User: An arginine on one strand of my target meets two loops of a nanobody at once. The target is an SHSP domain-containing protein from Thermoprotei.

Target sequence: MEGLSPIYKWTKPLSYDMVYRGFNKARIVVFAEALDENNYKVVAREKDLLIYGYDELSNETYYLKIKLWFKIKKVEKVLKNGILTLNVKGKRFWIF

Starting nanobody: QVQLQESGGGLVQAGGSLRLSCAASGTGRTFEVMGWYRQAPGKEREFVAAISIGGRSGYADSVKGRFTISRDNAKNTVYLQMNSLKPEDTAVYYCAVFDFDDDDFVPSIYWGQGTQVTVSS

Co-folded model of the target and the binder:
Amino acid sequence: MEGLSPIYKWTKPLSYDMVYRGFNKARIVVFAEALDENNYKVVAREKDLLIYGYDELSNETYYLKIKLWFKIKKVEKVLKNGILTLNVKGKRFWIF
Amino acid sequence: QVQLQESGGGLVQAGGSLRLSCAASGTGRTFEVMGWYRQAPGKEREFVAAISIGGRSGYADSVKGRFTISRDNAKNTVYLQMNSLKPEDTAVYYCAVFDFDDDDFVPSIYWGQGTQVTVSS
């Protein structure tokens, strides 16, 4: 019965909070207790940030898409104790 | 220098309730994330719940609908309301707080000493 549902059933949103730090930085906290530290990805494209991972124990896929105010240039990430922290940085503005 | 003081643990019958509290001191800073973890005998410490400074929360599947996390930012205190307790909830419960610097993407994590919760049938 559920032959066509594995990917769709496996996609679960993650809860998160985001705080902008000025014009070109954001800190994002993702409640990622279900993500495997060794089996997840964070992908940035333009202003979109995608987090996804696969949990082998539950056979479930987790997915989160976040839109930023700015074009993403750099993402620093750490997943520790079920909390995924992301520092997201855009283009710096330099003035001489 | 961050100190965590947990309280509210104890012995309770299955189906009962407990409320855990954890107050953080030793800093004037409000933590971006505060949370609860637990460790049963012979098992690894596991995530229970966490709450951000903005009030967003996440729960382990095993406690969803029974446990509620909340925080009082003015008191730098996190709470865990545990309802419909089961023997499987028996564990030492640890408070944790995540401390971030402006440019540091790896948080410093501070742990409480733990409080025992025992749920009898």
């Amino acid at each position: 019965m559920e032959g066509l549902s594995p990917i769709y059933k496996w996609t679960k949103p993650l809860s998160y909070d985001m705080v902008y730090r000025g014009f070109n930085k954001a800190r994002i906290v993702v409640f990622a207790e279900a993500l495997d530290e060794n089996n997840y990805k964070v992908v940035a494209r333009e202003k979109d940030l995608l987090i996804y991972g696969y949990d082998e124990l539950s056979n479930e896929t987790y997915y989160l898409k976040i839109k930023l105010w700015f074009k993403i240039k750099k993402v620093e990430k750490v997943l520790k104790n079920g909390i995924l922290t992301l520092n997201v940085k855009g283009k710096r503005f330099w003035i001489f | 220098q961050v100190q965590l003081q947990e309280s509210g643990g104890g012995l309770v019958q299955a189906g009962g309730s407990l409320r855990l509290s954890c107050a953080a001191s030793g800093t004037g800073r409000t933590f971006e994330v505060m949370g609860w973890y637990r460790q049963a005998p012979g098992k690894e410490r596991e995530f229970v719940a966490a709450i951000s400074i903005g009030g967003r929360s996440g729960y382990a599947d095993s406690v969803k609908g029974r446990f509620t996390i909340s925080r009082d930012n003015a008191k730098n205190t996190v709470y865990l309301q545990m309802n419909s307790l089961k023997p499987e909830d028996t564990a030492v419960y640890y408070c944790a707080v995540f401390d971030f610097d402006d440019d540091d993407f790896v948080p410093s994590i501070y742990w409480g000493q733990g409080t025992q919760v025992t749920v009898s049938s």

How do they fit together?

Expert: That is target Arg27, numbering each chain sequentially rather than by an antibody scheme. The binder's CDR1 and CDR3 both reach it, CDR2 lies against target Asp17 and Phe31, and the framework meets target Glu33 and Asn81. All structures and outcomes here reflect what a prediction model sees, with nothing measured in a lab. Each round is compared with the reference, the best design so far.

User: What does E32L do in CDR1?

Expert: The modelled interaction gets weaker. Binder Glu32 forms a salt bridge with target Arg27, whereas leucine packs against Arg27 and Val29. In this setting, the nonpolar contact apparently fails to repay the lost charge pair.

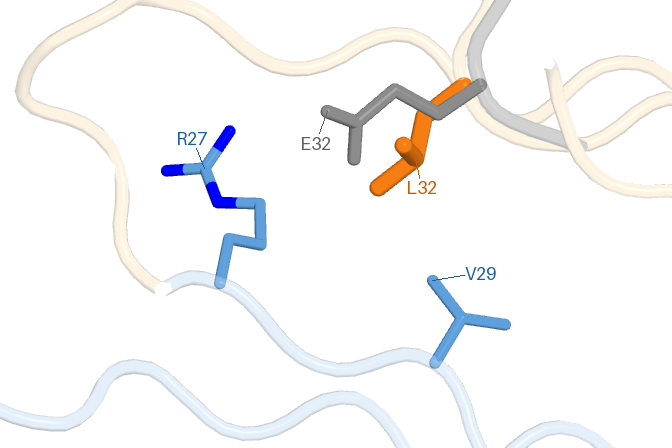
E32L beside target Arg27 and Val29, with the old side chain gray, the new one orange and target residues blue. Throughout, dashed lines are the polar contacts of just the one model drawn; the text goes by what most predictions agree on, which may be fewer bonds.

User: And G54L with R56Y in CDR2?

Expert: The pair is strongly disfavored by the calculation. In the reference, the Gly54 backbone hydrogen-bonds to target Asp17, and binder Arg56 rests on target Tyr16, Asp17 and Phe31. The variant cannot be placed reliably, so its contacts are unknown.

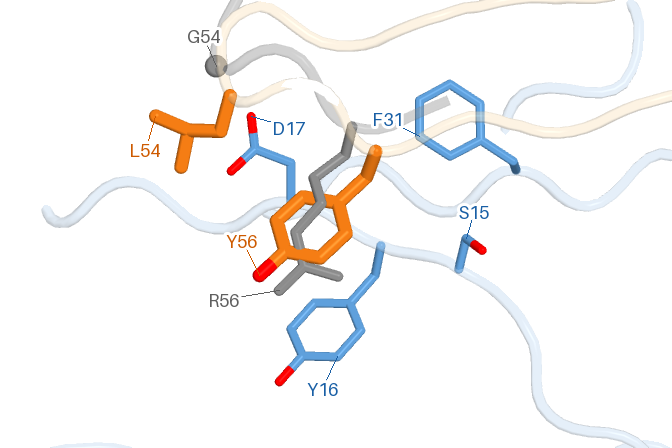
G54L and R56Y with target Ser15, Tyr16, Asp17 and Phe31.

User: How about S57Y, G58I and F105Y?

Expert: Together they are predicted to weaken binding greatly. In CDR2, the Ser57 backbone bonds to target Ser15 and Gly58 grazes target Phe31, while CDR3's Phe105 lies against target Glu76, Lys77 and Asn87. Added bulk may crowd CDR2, but no dependable structure emerges to show it.

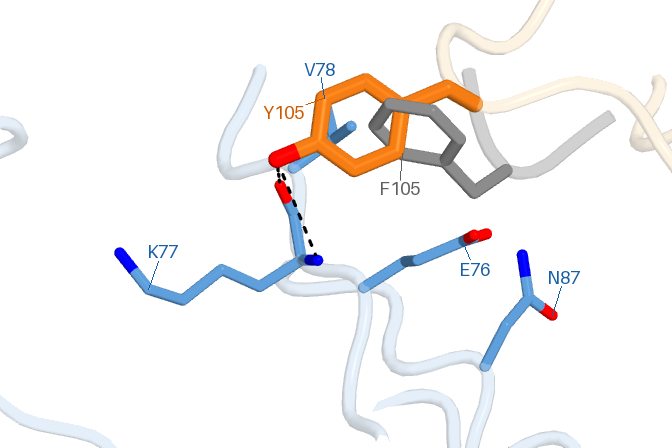
F105Y with target Glu76, Lys77, Val78 and Asn87.

User: What comes of E32Y, S57T and D102E?

Expert: The calculation disfavors them. The original residues supply salt bridges to target Arg27 and Arg21, plus backbone hydrogen bonds to target Ser15 and Arg27. Losing the charge at binder position 32 could matter, though the variant's placement is uncertain and no swap is isolated.

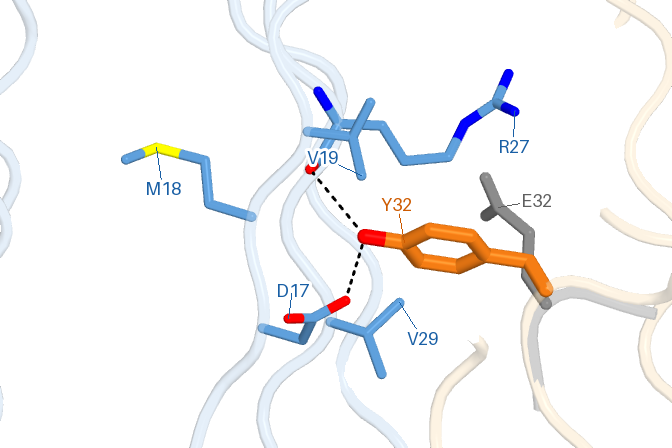
E32Y with target Asp17, Met18, Val19, Arg27 and Val29.

User: And G55E, G58Y and F105L?

Expert: The modelled interaction gets much weaker, with no settled arrangement. Binder Gly55 and Gly58 only brush target Asp17 and Phe31, respectively. A glutamate near Asp17 might be repelled, and leucine removes the binder's ring at 105, but these effects cannot be separated.

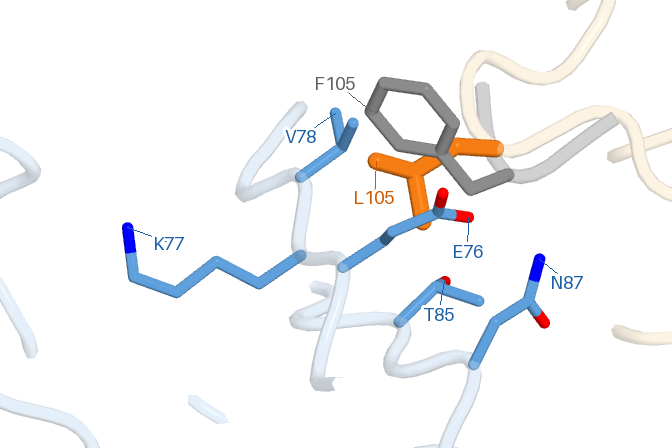
F105L with target Glu76, Lys77, Val78, Thr85 and Asn87.

User: What about F105Y alone?

Expert: It is predicted to strengthen binding and joins the reference. Tyrosine covers the same target residues as phenylalanine, Glu76, Lys77 and Asn87, while binder Arg56 stops packing against target Tyr16. The hydroxyl may suit this polar patch, although it shows no new hydrogen bond. The earlier loss with F105Y therefore probably involves S57Y or G58I.

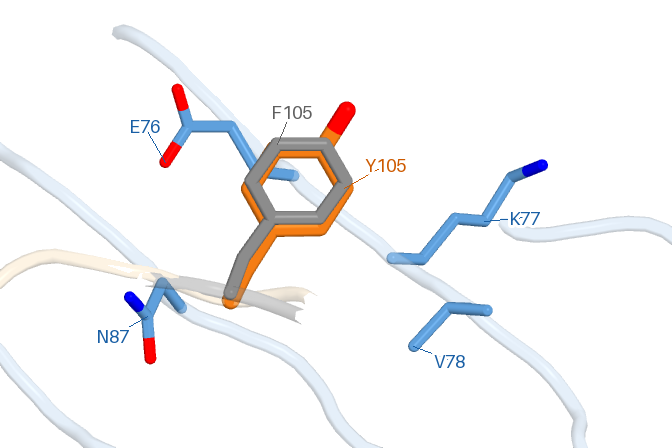
F105Y beside target Glu76, Lys77, Val78 and Asn87.

User: How do I51P, D102I and D103S fare?

Expert: They are heavily disfavored, and the model finds no convincing fit. Binder Ile51 hardly reaches target Phe31, but the Asp102 backbone bonds to target Arg27. Binder Asp103 pairs with target Lys25 and bonds through its backbone to target Asn87. Removing two acids from a basic neighborhood could be costly, as could proline's constraint on CDR2.

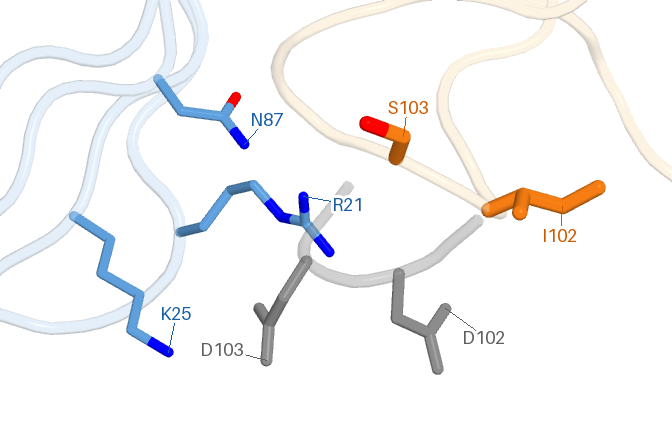
D102I and D103S laid onto the earlier design's pose, with target Arg21, Lys25 and Asn87.

User: What happens with F100L and I109R in CDR3?

Expert: Predicted binding weakens sharply, leaving the new contacts unresolved. Binder Phe100 sits against target Arg27 and Thr85, and binder Ile109 against target Lys80. Leucine gives up a flat ring, and arginine would bring positive charge near a lysine. Either might hurt.

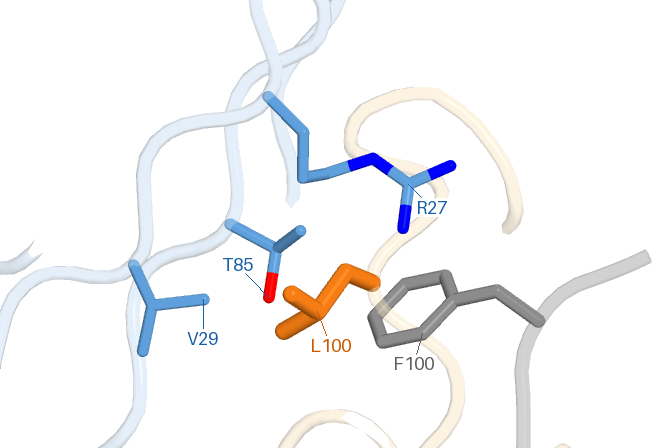
F100L laid onto the earlier design's pose, with target Arg27, Val29 and Thr85.

User: And D102P with Y105Q?

Expert: This round is strongly disfavored and yields no trustworthy complex. Proline lacks an amide hydrogen and restricts the backbone, which could upset the bond from binder Asp102 to target Arg27. Glutamine also removes the ring lying over target Glu76, Lys77 and Asn87.

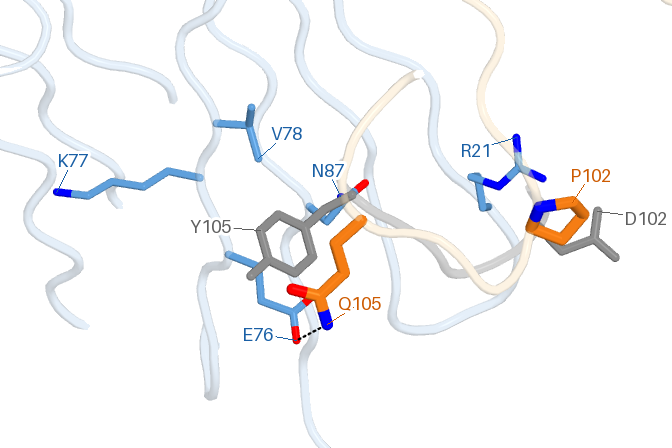
D102P and Y105Q with target Arg21, Glu76, Lys77, Val78 and Asn87.

User: What does F100E do by itself?

Expert: The modelled interaction becomes far weaker, and the binder has no clear placement. An acid might seem a natural partner for target Arg27, but it replaces a ring that packs against both Arg27 and Thr85. That broad contact seems to matter more here than opposite charge.

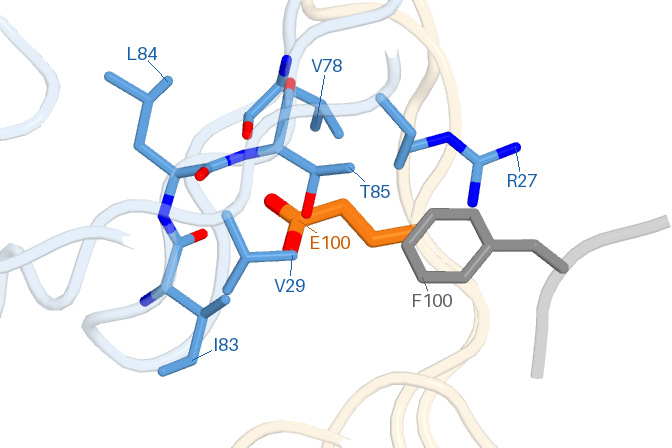
F100E laid onto the earlier design's pose, with target Arg27, Val29, Val78, Ile83, Leu84 and Thr85.

User: And S52I in CDR2?

Expert: It is predicted to weaken binding greatly. Binder Ser52 nestles against target Asp17 and hydrogen-bonds to it. Isoleucine has no hydroxyl and would put a branched hydrocarbon beside that acid, a plausible cause even though the variant's geometry is unreliable.

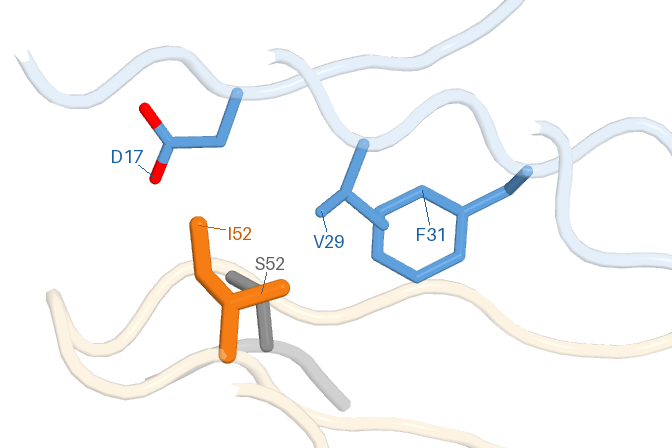
S52I with target Asp17, Val29 and Phe31.

User: How about A50N with F100L?

Expert: The calculation disfavors them by a wide margin and gives no credible docking. CDR2's small Ala50 fits against target Phe31, where asparagine may be too large or polar. Leucine again removes the ring beside target Arg27 and Thr85, but neither round containing F100L isolates it.

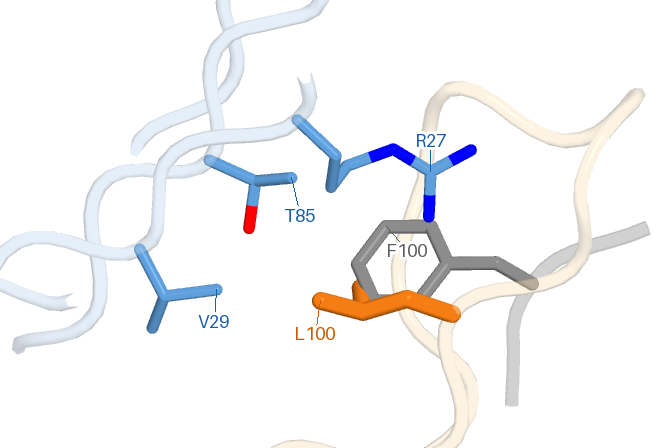
F100L with target Arg27, Val29 and Thr85.

User: What follows from I51R and G54A?

Expert: The modelled interaction gets much weaker. Binder position 51 only skims target Phe31 with either side chain. Binder Ala54 loses glycine's backbone hydrogen bond to target Asp17 and scarcely contacts it. Glycine may permit a turn that alanine resists, although the arginine could also disturb the loop.

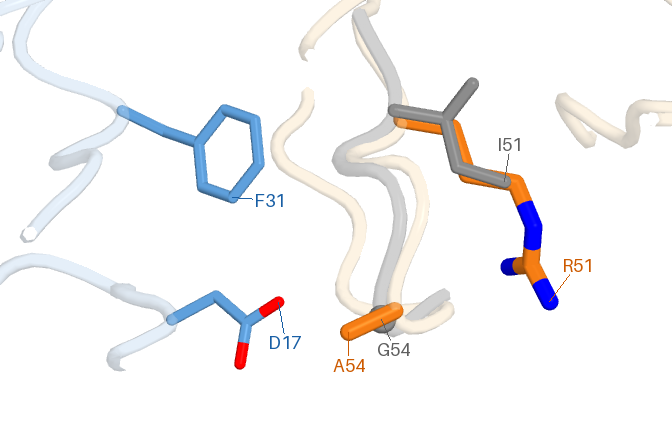
I51R and G54A with target Asp17 and Phe31.

User: And R56N with I109L?

Expert: They are predicted to weaken binding. Binder Asn56 keeps the hydrogen bond to target Tyr16's backbone and adds one to Asp17, but loses arginine's contacts with target Ser15 and Phe31. Binder Leu109 still meets target Lys80, while framework Trp111 loses its packing against target Asn81. The gains apparently fall short of the losses.

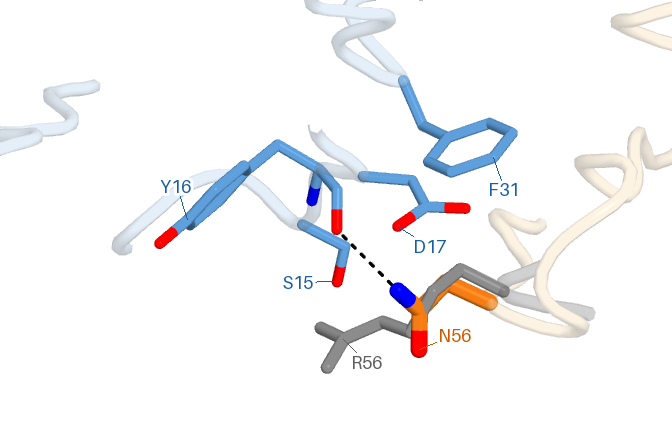
R56N with target Ser15, Tyr16, Asp17 and Phe31.

User: What about R56Y, F100Y and V106T?

Expert: The modelled interaction gets stronger, and all three enter the reference. Binder Tyr56 gives up arginine's hydrogen bonds and lies against target Tyr16 and Asp17. Binder Tyr100 keeps the ring's contacts and adds a hydrogen bond to target Thr85, while position 106 stays peripheral. Elsewhere, binder Glu32 gains packing with target Arg27, and binder Ser52 with target Phe31. No single swap can take the credit, but the result casts suspicion on G54L in its earlier pairing with R56Y.

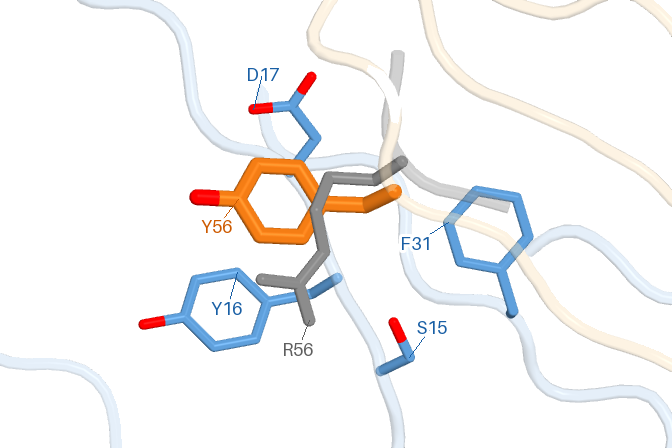
R56Y with target Ser15, Tyr16, Asp17 and Phe31.

User: How do E32L and Y105P fare together?

Expert: The calculation favors them, making this the reference. Binder Leu32 again trades the salt bridge for packing against target Arg27 and Val29. Binder Pro105 keeps target Val78 and Asn87 but lets go of Glu76 and Lys77, and binder Ile109 now reaches target Asn81. Proline might steady CDR3. However, E32L alone is disfavored in the starting design, and several positions now differ, so the contacts do not explain the reversal.

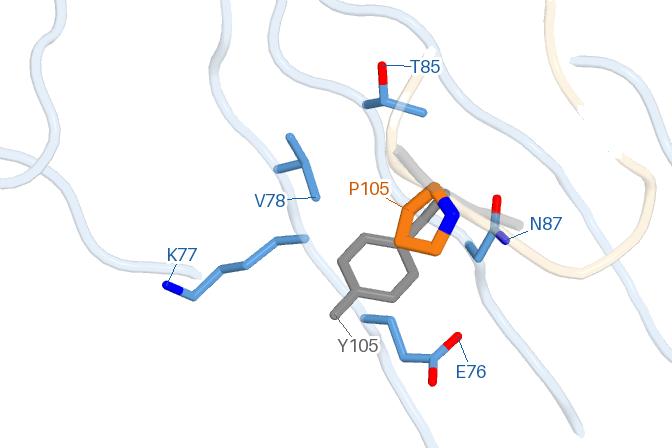
Y105P with target Glu76, Lys77, Val78, Thr85 and Asn87.

User: And D101E with P105V?

Expert: Predicted binding is about unchanged, so the reference stays. Valine touches more of the target than proline, adding Glu76, Lys77 and Thr85. Meanwhile, binder position 101 loses its backbone bond to target Arg27, and binder Asp102 its salt bridge to target Arg21. These changes may cancel.

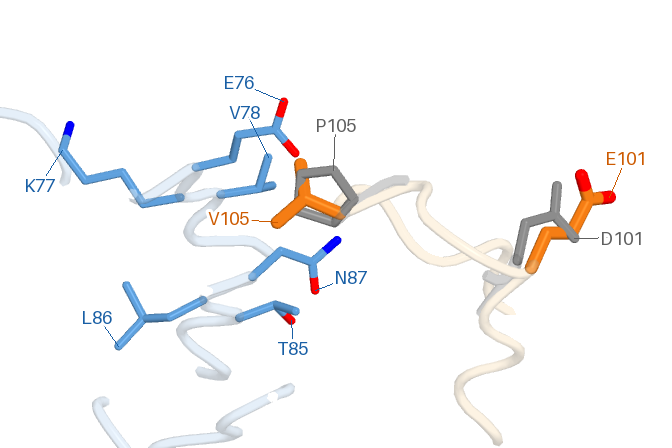
D101E and P105V with target Glu76, Lys77, Val78, Thr85, Leu86 and Asn87.

User: What does S57F do?

Expert: The modelled interaction holds roughly level, and the swap is not kept. Binder position 57 bonds to target Ser15 through its backbone with either residue, which may explain the tolerance. Framework Trp111 loses its packing against target Asn81 at no evident net cost.

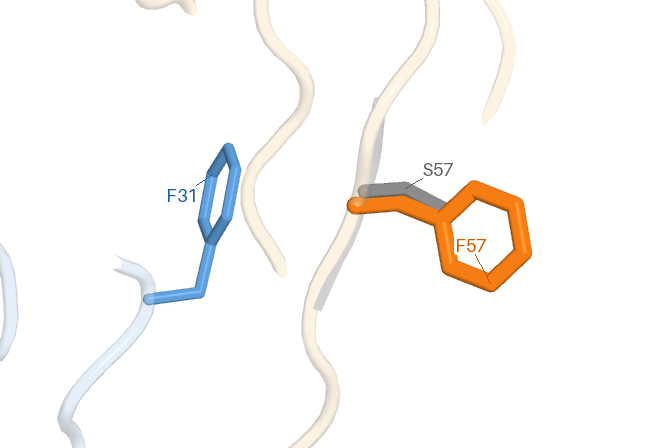
S57F with target Phe31.

User: And I51L, Y100A and T106V?

Expert: They are predicted to weaken binding severely, with no well-defined complex. Binder Ile51 and Thr106 make only glancing contacts, whereas Tyr100 presses against target Arg27 and bonds to target Thr85. Losing that ring is the likeliest cause, consistent with F100E, though the other swaps may contribute.

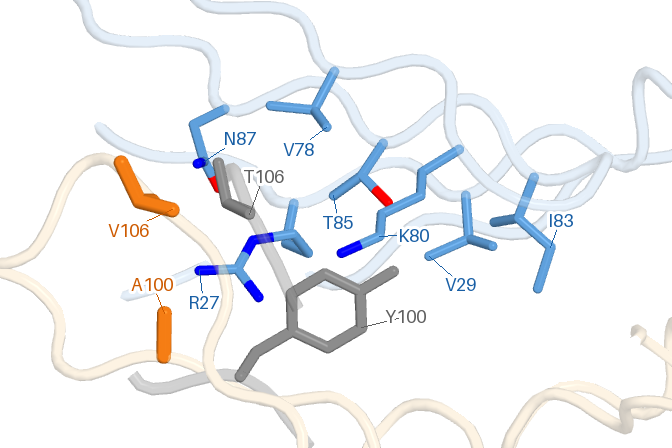
Y100A and T106V with target Arg27, Val29, Val78, Lys80, Ile83, Thr85 and Asn87.

User: Which design comes out best overall?

Expert: The one carrying E32L, R56Y, F100Y, F105P and V106T, with position 105 passing through tyrosine. Its modelled interaction is far stronger than the starting design's, and its interface is confidently predicted.

Final nanobody: QVQLQESGGGLVQAGGSLRLSCAASGTGRTFLVMGWYRQAPGKEREFVAAISIGGYSGYADSVKGRFTISRDNAKNTVYLQMNSLKPEDTAVYYCAVFDYDDDDPTPSIYWGQGTQVTVSS

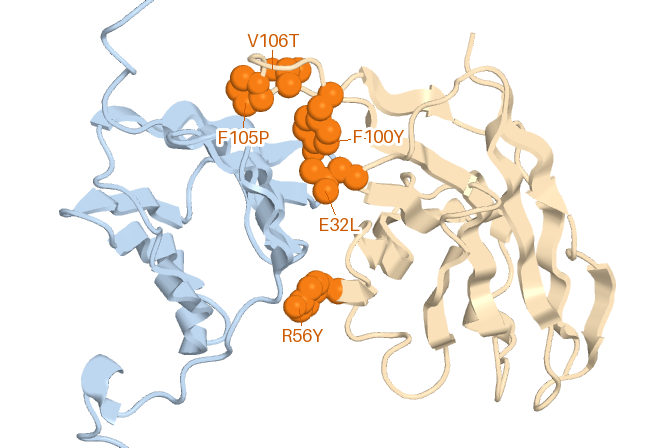
The whole final complex, with the target pale blue, the binder pale orange and side chains that differ from the start as orange spheres.

User: What does this target want from a binder?

Expert: In CDR3, the predictions favor an aromatic ring at position 100 against target Arg27 and Thr85, with tyrosine adding a hydrogen bond. The best design follows it with aspartates at 101 to 103, which supply backbone bonds and salt bridges to target Arg21 and Lys25. Binder position 105 is more permissive: tyrosine is favored over phenylalanine, and proline is favored in combination with Leu32.

In CDR2, the predictions favor keeping small residues, with Ala50 against target Phe31 and both Ser52 and Gly54 bonding to target Asp17. Binder positions 56 and 57 can accommodate rings. Around these, binder Leu32, Val33 and Phe98 cover the target's nonpolar Val29 and Ile83, while binder Tyr37, Ile109 and Trp111 gather at target Asn81.

The clearest things to avoid are an acid at binder position 100 and a bulky hydrocarbon at 52. Enlarging the CDR2 glycines or removing the CDR3 acids also looks unfavorable, though that evidence comes only from combined swaps.